Swapping residues in a nanobody against a YdcH family protein

The target was a YdcH family protein from Thaumasiovibrio, possibly a single domain of it: MLGEKHDLVTDFPHFSERIAEMRQQNADFKEMSQQYDDLDKQIRVLELNDSPISDMAFNRLKKHRAHLKDRLYHMLTH

The starting nanobody, numbered sequentially along its chain, was: QVQLVESGGGLVQPGRSLRLSCAASGYTGRIFDMAWYRQAPGKQRELVASIFLSGITEYADSVKGRFTISRDNGKNTVYLQMNSLKPEDTAVYYCNVLAEIYWGQGTQVTVSS

Structure prediction before any mutation:
């Protein structure tokens, strides 16, 4: 039904323990990582449907997903 | 059923301000993207501003510095503060959530002397 997950652990497989640590220890990281995973699911649902959203709106969601991913990666590497 | 209720439109003179609001109800998930679009007579609907759940905002170039989008995440309500209004801002303003999936009925904003 849904396409492949691109949740945080799937995108950063070498950081799985670090992600679990950070979710437990850092409330901002926990919230941001949950937003990333939920946004990824929303994007995947839109990709499966013949949804009539514009390319511009779809790209806006993808841009935001990429922004969250970059912020999360920065937190994971420092 | 998802419902969006806009308010705050009206007729104002150039240089004045209006504040639009839109409350979303009936959706059980996270509303990541809340936005305002506008459509002037004879033109296509255009994005005015968007705000993400994280607080990240985007603005059309034509409104930067004059309009401010904000949201109250506890009420799923989005606002548009429109300052220094110009006649070219005249349009029907539509509340939108979930990236063009759900739309309000629109509220008329008219800027005229």
């Amino acid at each position: 039904m849904l396409g492949e997950k691109h949740d945080l652990v799937t995108d950063f497989p070498h950081f799985s323990e670090r992600i679990a640590e950070m979710r437990q220890q850092n409330a901002d990281f926990k919230e941001m990582s949950q937003q990333y995973d939920d946004l990824d699911k929303q994007i995947r649902v839109l990709e499966l449907n013949d949804s009539p959203i514009s390319d511009m709106a779809f790209n806006r969601l993808k841009k935001h997903r990429a922004h969250l991913k970059d912020r999360l990666y920065h937190m994971l590497t420092h | 059923q998802v419902q969006l209720v806009e308010s705050g439109g009206g007729l104002v003179q150039p240089g004045r301000s209006l504040r639009l609001s839109c409350a979303a109800s009936g959706y059980t998930g996270r509303i990541f993207d809340m936005a305002w679009y506008r459509q002037a007579p004879g033109k296509q609907r255009e994005l005015v501003a968007s705000i993400f759940l994280s607080g990240i905002t985007e603005y059309a170039d034509s409104v930067k510095g004059r309009f401010t989008i904000s949201r109250d995440n506890g009420k799923n309500t989005v606002y548009l503060q429109m300052n220094s209004l110009k006649p070219e801002d005249t349009a029907v303003y539509y509340c939108n959530v979930l990236a063009e999936i759900y739309w309000g009925q629109g509220t008329q904003v008219t800027v005229s002397s």

All structures and effects on binding described here came from computation, and none from experiment.

Step 1 made the swaps F32L/I101L, and the resulting sequence was predicted to bind more tightly. In CDR1, L32 kept the phenylalanine's packing against target D38 and L39 but left Q35. In CDR3, L101 kept target L46 but left I53. Hydrogen bonds appeared from binder D33 to target Q42 and from the binder's S54 backbone to target Q35, suggesting that the loops sat more comfortably. This became the running best.

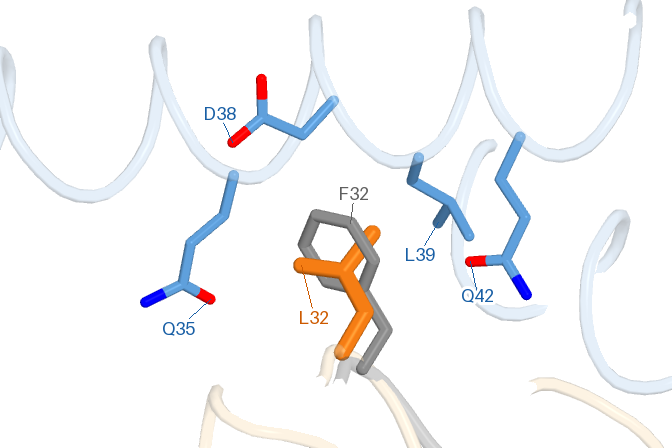
F32L is shown with the old side chain gray, the new one orange, and target Q35, D38, L39 and Q42 blue. Here and below, any dashes link polar atoms that lie close in one sampled model; the description keeps to bonds found in a majority of the models.

In step 2, I56V/N96S appeared beneficial to modelled binding. The shorter V56 in CDR2 stayed against target H64 but gave up H67, while binder L32 reached target Q35. Position 96 in CDR3 had no stable contact before or after. The contacts did not reveal which swap helped, and both were carried forward.

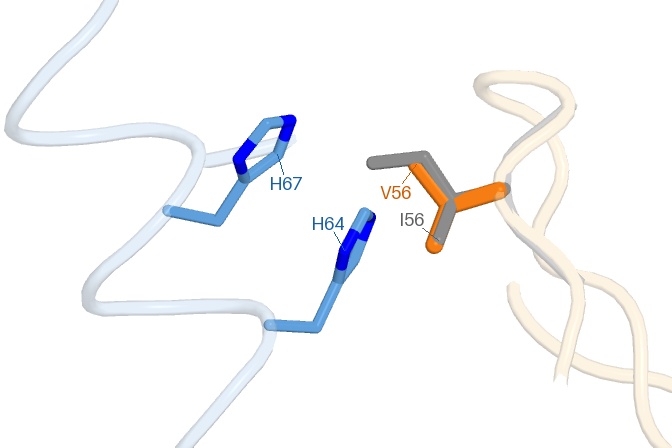
I56V is shown beside target H64 and H67.

Step 3 tried L32F, and predicted affinity was far lower than for the running best. The restored ring touched target Q42 as well as Q35, D38 and L39, but binder L47 and S50 came away from target M56 and R60, respectively. Extra bulk here may have unseated another part of the interface. Leucine stayed.

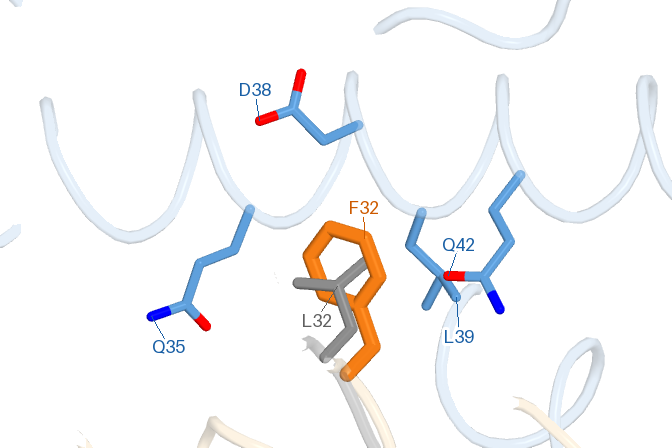
L32F is shown among target Q35, D38, L39 and Q42.

Once S54H was introduced into CDR2 in step 4, the computed interaction weakened sharply. Serine had hydrogen-bonded to target H64 and, through its backbone, to Q35. Histidine traded those bonds for packing against target L68, perhaps because its ring could not fit in serine's place. The swap was discarded.

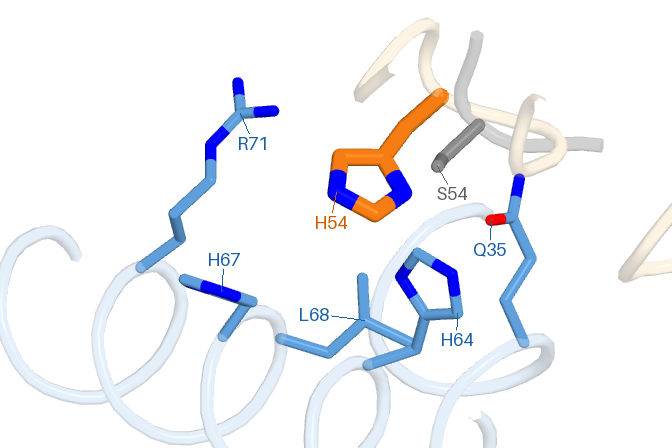
S54H is shown near target Q35, H64 and L68.

The S54E variant of step 5 was dropped, with far worse predicted binding. Glutamate still hydrogen-bonded to target H64, but the backbone bond to Q35 vanished, as did binder L32's packing there and binder L47's on target M56. Keeping a polar partner for H64 was evidently not enough.

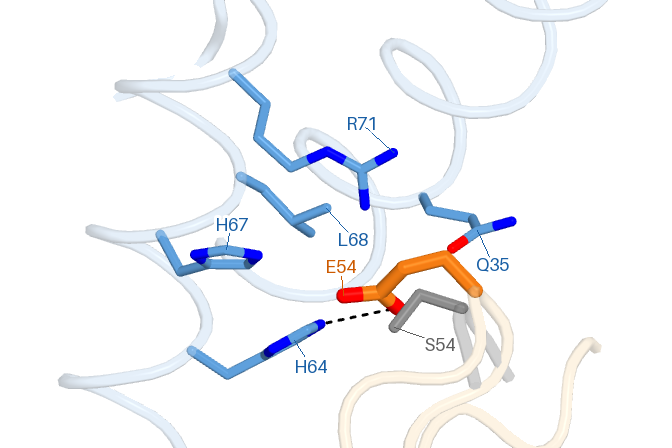
S54E is shown near target Q35, H64 and R71.

In step 6, the sequence containing S54M was predicted to bind much more loosely. Methionine reached target M32 but made neither of serine's hydrogen bonds. Aromatic, acidic and hydrophobic replacements had all fared badly, suggesting that their larger size was the shared problem. Serine was retained.

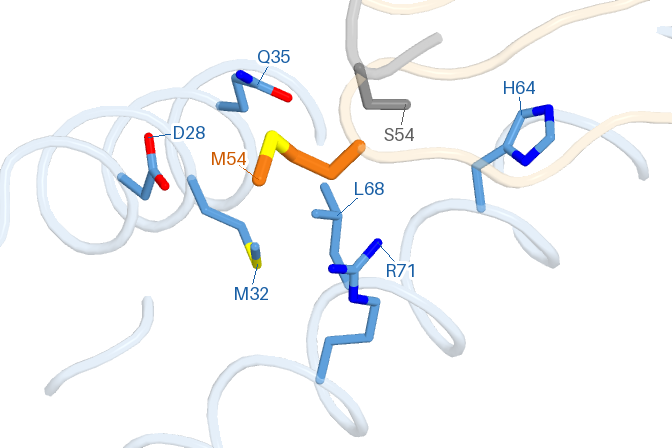
S54M is shown near target M32, Q35 and H64.

In step 7, F52M/S54G appeared highly detrimental to modelled binding and was set aside. In CDR2, F52 had rested against target R60, L61 and H64. Removing its ring along with serine's hydroxyl left no reliable model of the complex, so neither swap could be blamed individually.

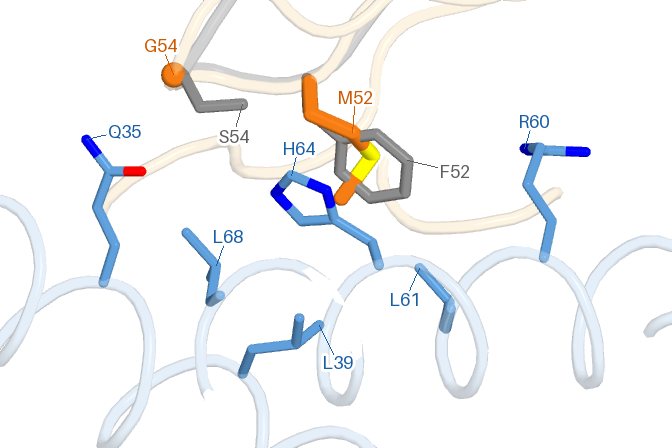
F52M/S54G is shown with target Q35, R60, L61 and H64.

Step 8 tried D33H in CDR1, and predicted affinity was similar to that of the running best. Aspartate's hydrogen bond to target Q42 and salt bridge to R60 gave way to a glancing contact with R60. Binder E58 switched its salt bridge from target K63 to R60, which may have compensated. Without a gain, D33 stayed.

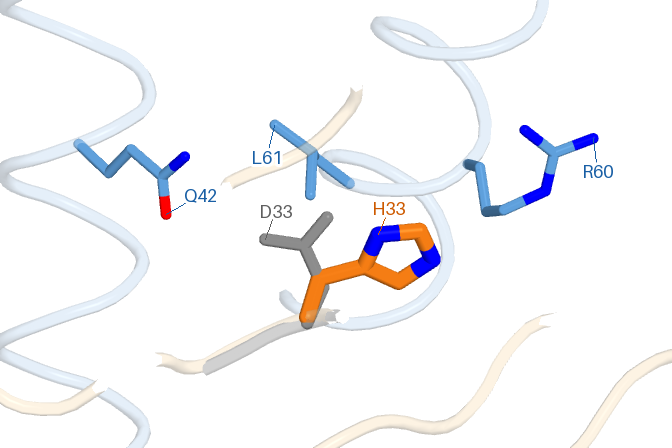
D33H is shown beside target Q42, R60 and L61.

Once L32F/V56G was introduced in step 9, the computed interaction weakened greatly, and the binder could not be placed with confidence. The pair restored a ring already disfavored alone and removed the side chain that had leaned on target H64. Glycine's own effect remained unknown, and neither swap was kept.

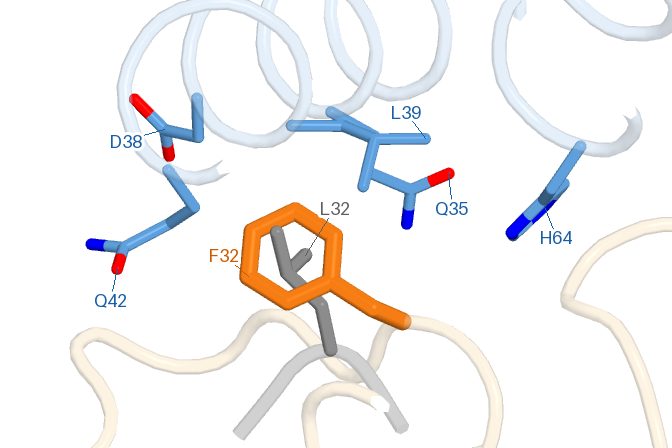
L32F is shown with target Q35, D38, L39, Q42 and H64.

The R30Q/L53F variant of step 10 was rejected, with far worse predicted binding. R30 in CDR1 had formed salt bridges with target E31 and D38 and a hydrogen bond with Q34, while L53 in CDR2 had lain against target Q35. Lost charge or added bulk could have been responsible, but no dependable structure emerged.

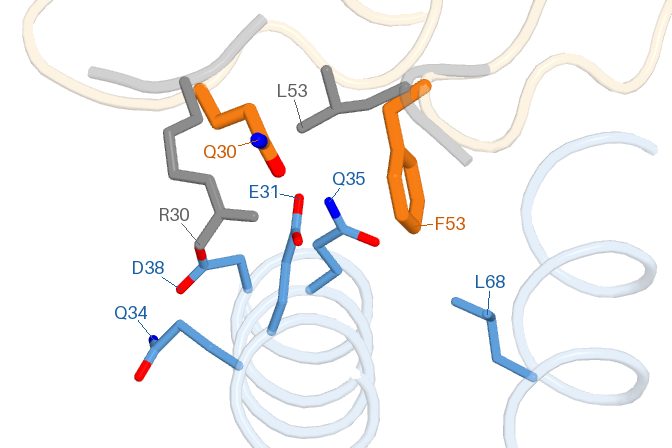
R30Q/L53F is shown with target E31, Q34, Q35 and D38.

In step 11, the sequence containing L32Y/L98N was predicted to bind far more loosely. Tyrosine gained a hydrogen bond to target D38 but left L39, and the binder's S54 backbone lost its bond to target Q35. N98 in CDR3 only grazed target Q42, as leucine had. The changes hinted at aromatic bulk again, without isolating it. Both swaps were dropped.

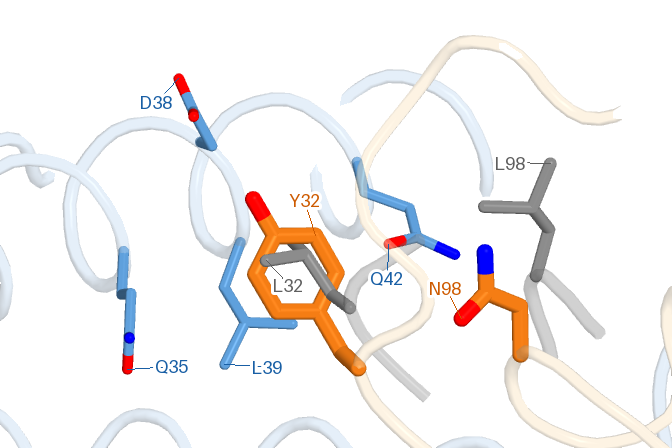
L32Y/L98N is shown with target Q35, D38, L39 and Q42.

In step 12, R30L appeared detrimental to modelled binding. Leucine merely brushed target D38, whereas arginine had paired with E31 and D38 and hydrogen-bonded to Q34. No other contacts changed, suggesting that this acidic patch favored a long, positive side chain. Arginine stayed.

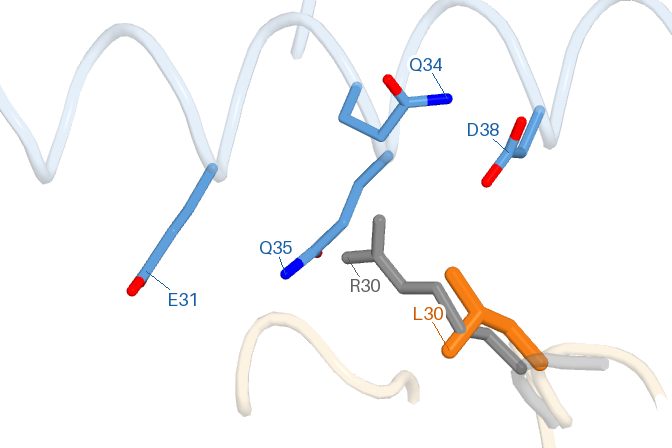
R30L is shown beside target E31, Q34 and D38.

Step 13 tried F52T/S54G, and predicted affinity fell far below that of the running best. Threonine was probably too small to replace the ring against target R60, L61 and H64. However, glycine again came with it, and the bound arrangement was too uncertain to interpret. The pair was discarded.

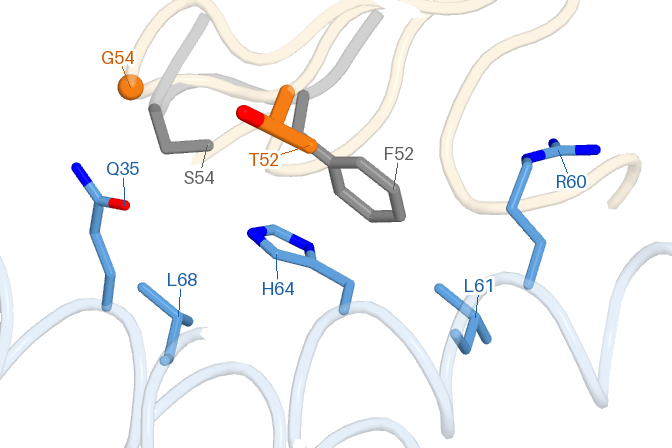
F52T/S54G is shown with target Q35, R60, L61 and H64.

Once R30F/F52Q was introduced in step 14, the computed interaction weakened severely. F30 lay against target Q34, Q35 and D38 and made a backbone hydrogen bond to Q42, but could form no salt bridges. Q52 hydrogen-bonded to target H64 while leaving R60 and L61. The new contacts apparently could not repay the lost charge pairing and packing, and neither swap was kept.

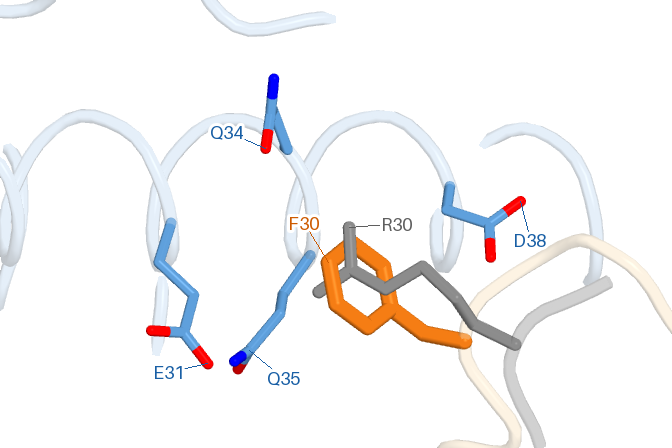
R30F is shown beside target E31, Q34, Q35 and D38.

The L32Y/L98I variant of step 15 was dropped, as it was predicted to bind far worse. I98 packed against target Q42 and L46, while Y32 kept L39 but left Q35 and D38 for L68. Binder D33 and S50 lost target R60, and binder L47 lost target M56. These losses resembled step 3, casting suspicion on the ring.

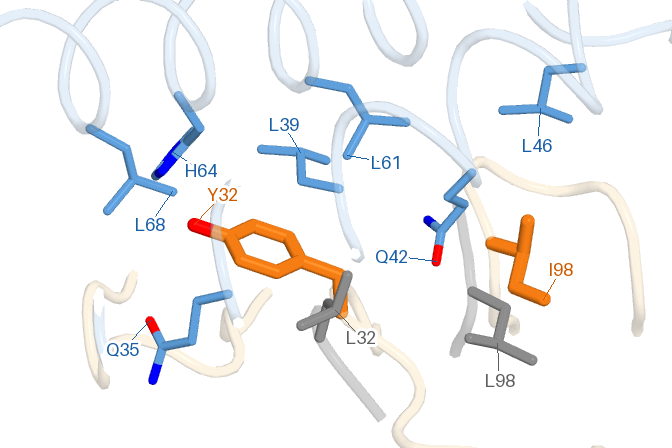
L32Y/L98I is shown with target L39, Q42, L46 and L68.

In step 16, the sequence containing L98V was predicted to bind more tightly. Valine settled against target Q42, which leucine had only skimmed. Binder L32 shifted from target Q35 to Q42, and binder L101 left target L46. The shorter, beta-branched side chain may have allowed a snugger fit around Q42. This became the running best.

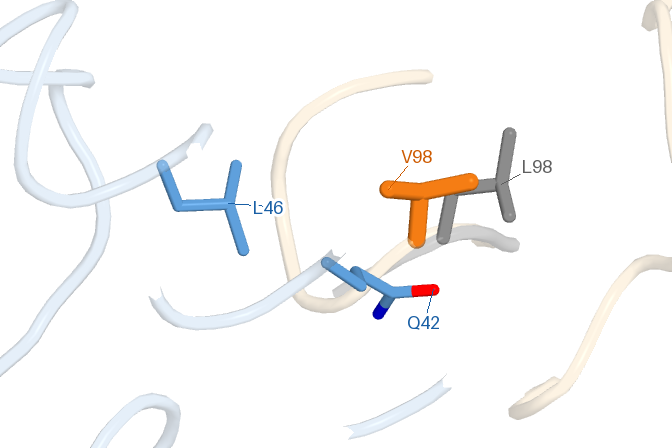
L98V is shown beside target Q42 and L46.

In step 17, L32K/F52D appeared highly detrimental to modelled binding and was discarded. Charges replaced the hydrophobic side chains that had covered target L39 and L61. Burying charge there would probably be costly, though no trustworthy structure was available to confirm this.

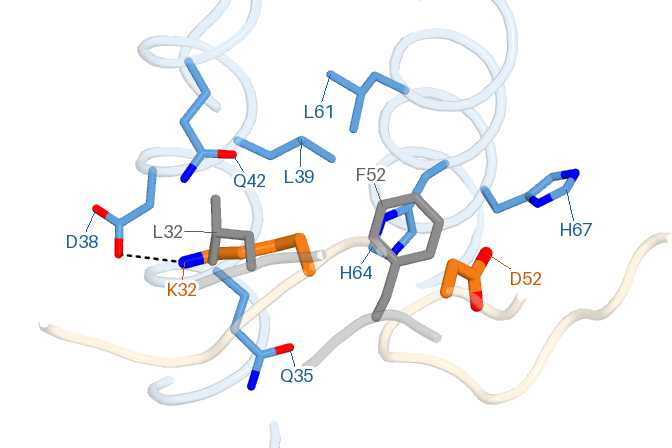
L32K/F52D is shown with target D38, L39, Q42, L61 and H64.

The best design overall came from step 16 and carried F32L/I56V/N96S/L98V/I101L. It was predicted to bind far better than the start, with a confidently modelled interface: QVQLVESGGGLVQPGRSLRLSCAASGYTGRILDMAWYRQAPGKQRELVASIFLSGVTEYADSVKGRFTISRDNGKNTVYLQMNSLKPEDTAVYYCSVVAELYWGQGTQVTVSS

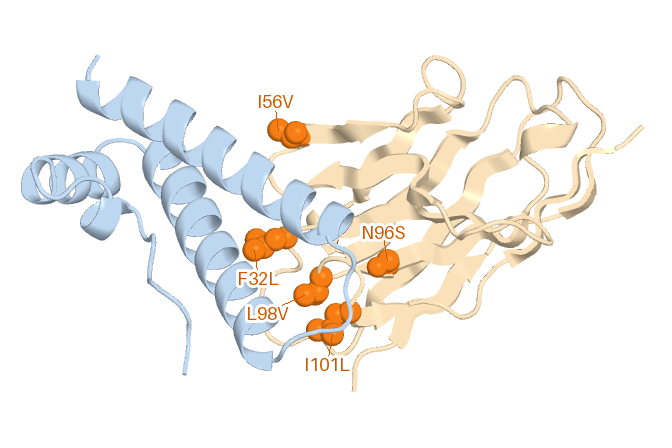
The final complex is shown with the target pale blue, the binder pale orange, and side chains that differ from the start as orange spheres.

Against this largely helical site, the predictions favored a positive R30 facing target E31 and D38, and a nonaromatic, hydrophobic L32 against target D38, L39 and Q42. They also favored a small, polar S54 bonding to target Q35 and H64, and a compact V98 on target Q42. The F52 ring on target R60, L61 and H64 seemed worth keeping, although it was never swapped alone. Binder D33 and E58 paired with target R60 and K63, with histidine tolerated at 33. Framework Y37 and L47 covered target M56, and binder E100 hydrogen-bonded to the target's own S54, but these positions went untested.

The predictions argued against aromatic rings at binder position 32, larger residues at 54, removing the charge at 30 and, less certainly, placing charges at 32 and 52. A new local contact often came at the expense of existing ones, and the favored side chains were those that fitted while preserving the surrounding hydrogen bonds and salt bridges.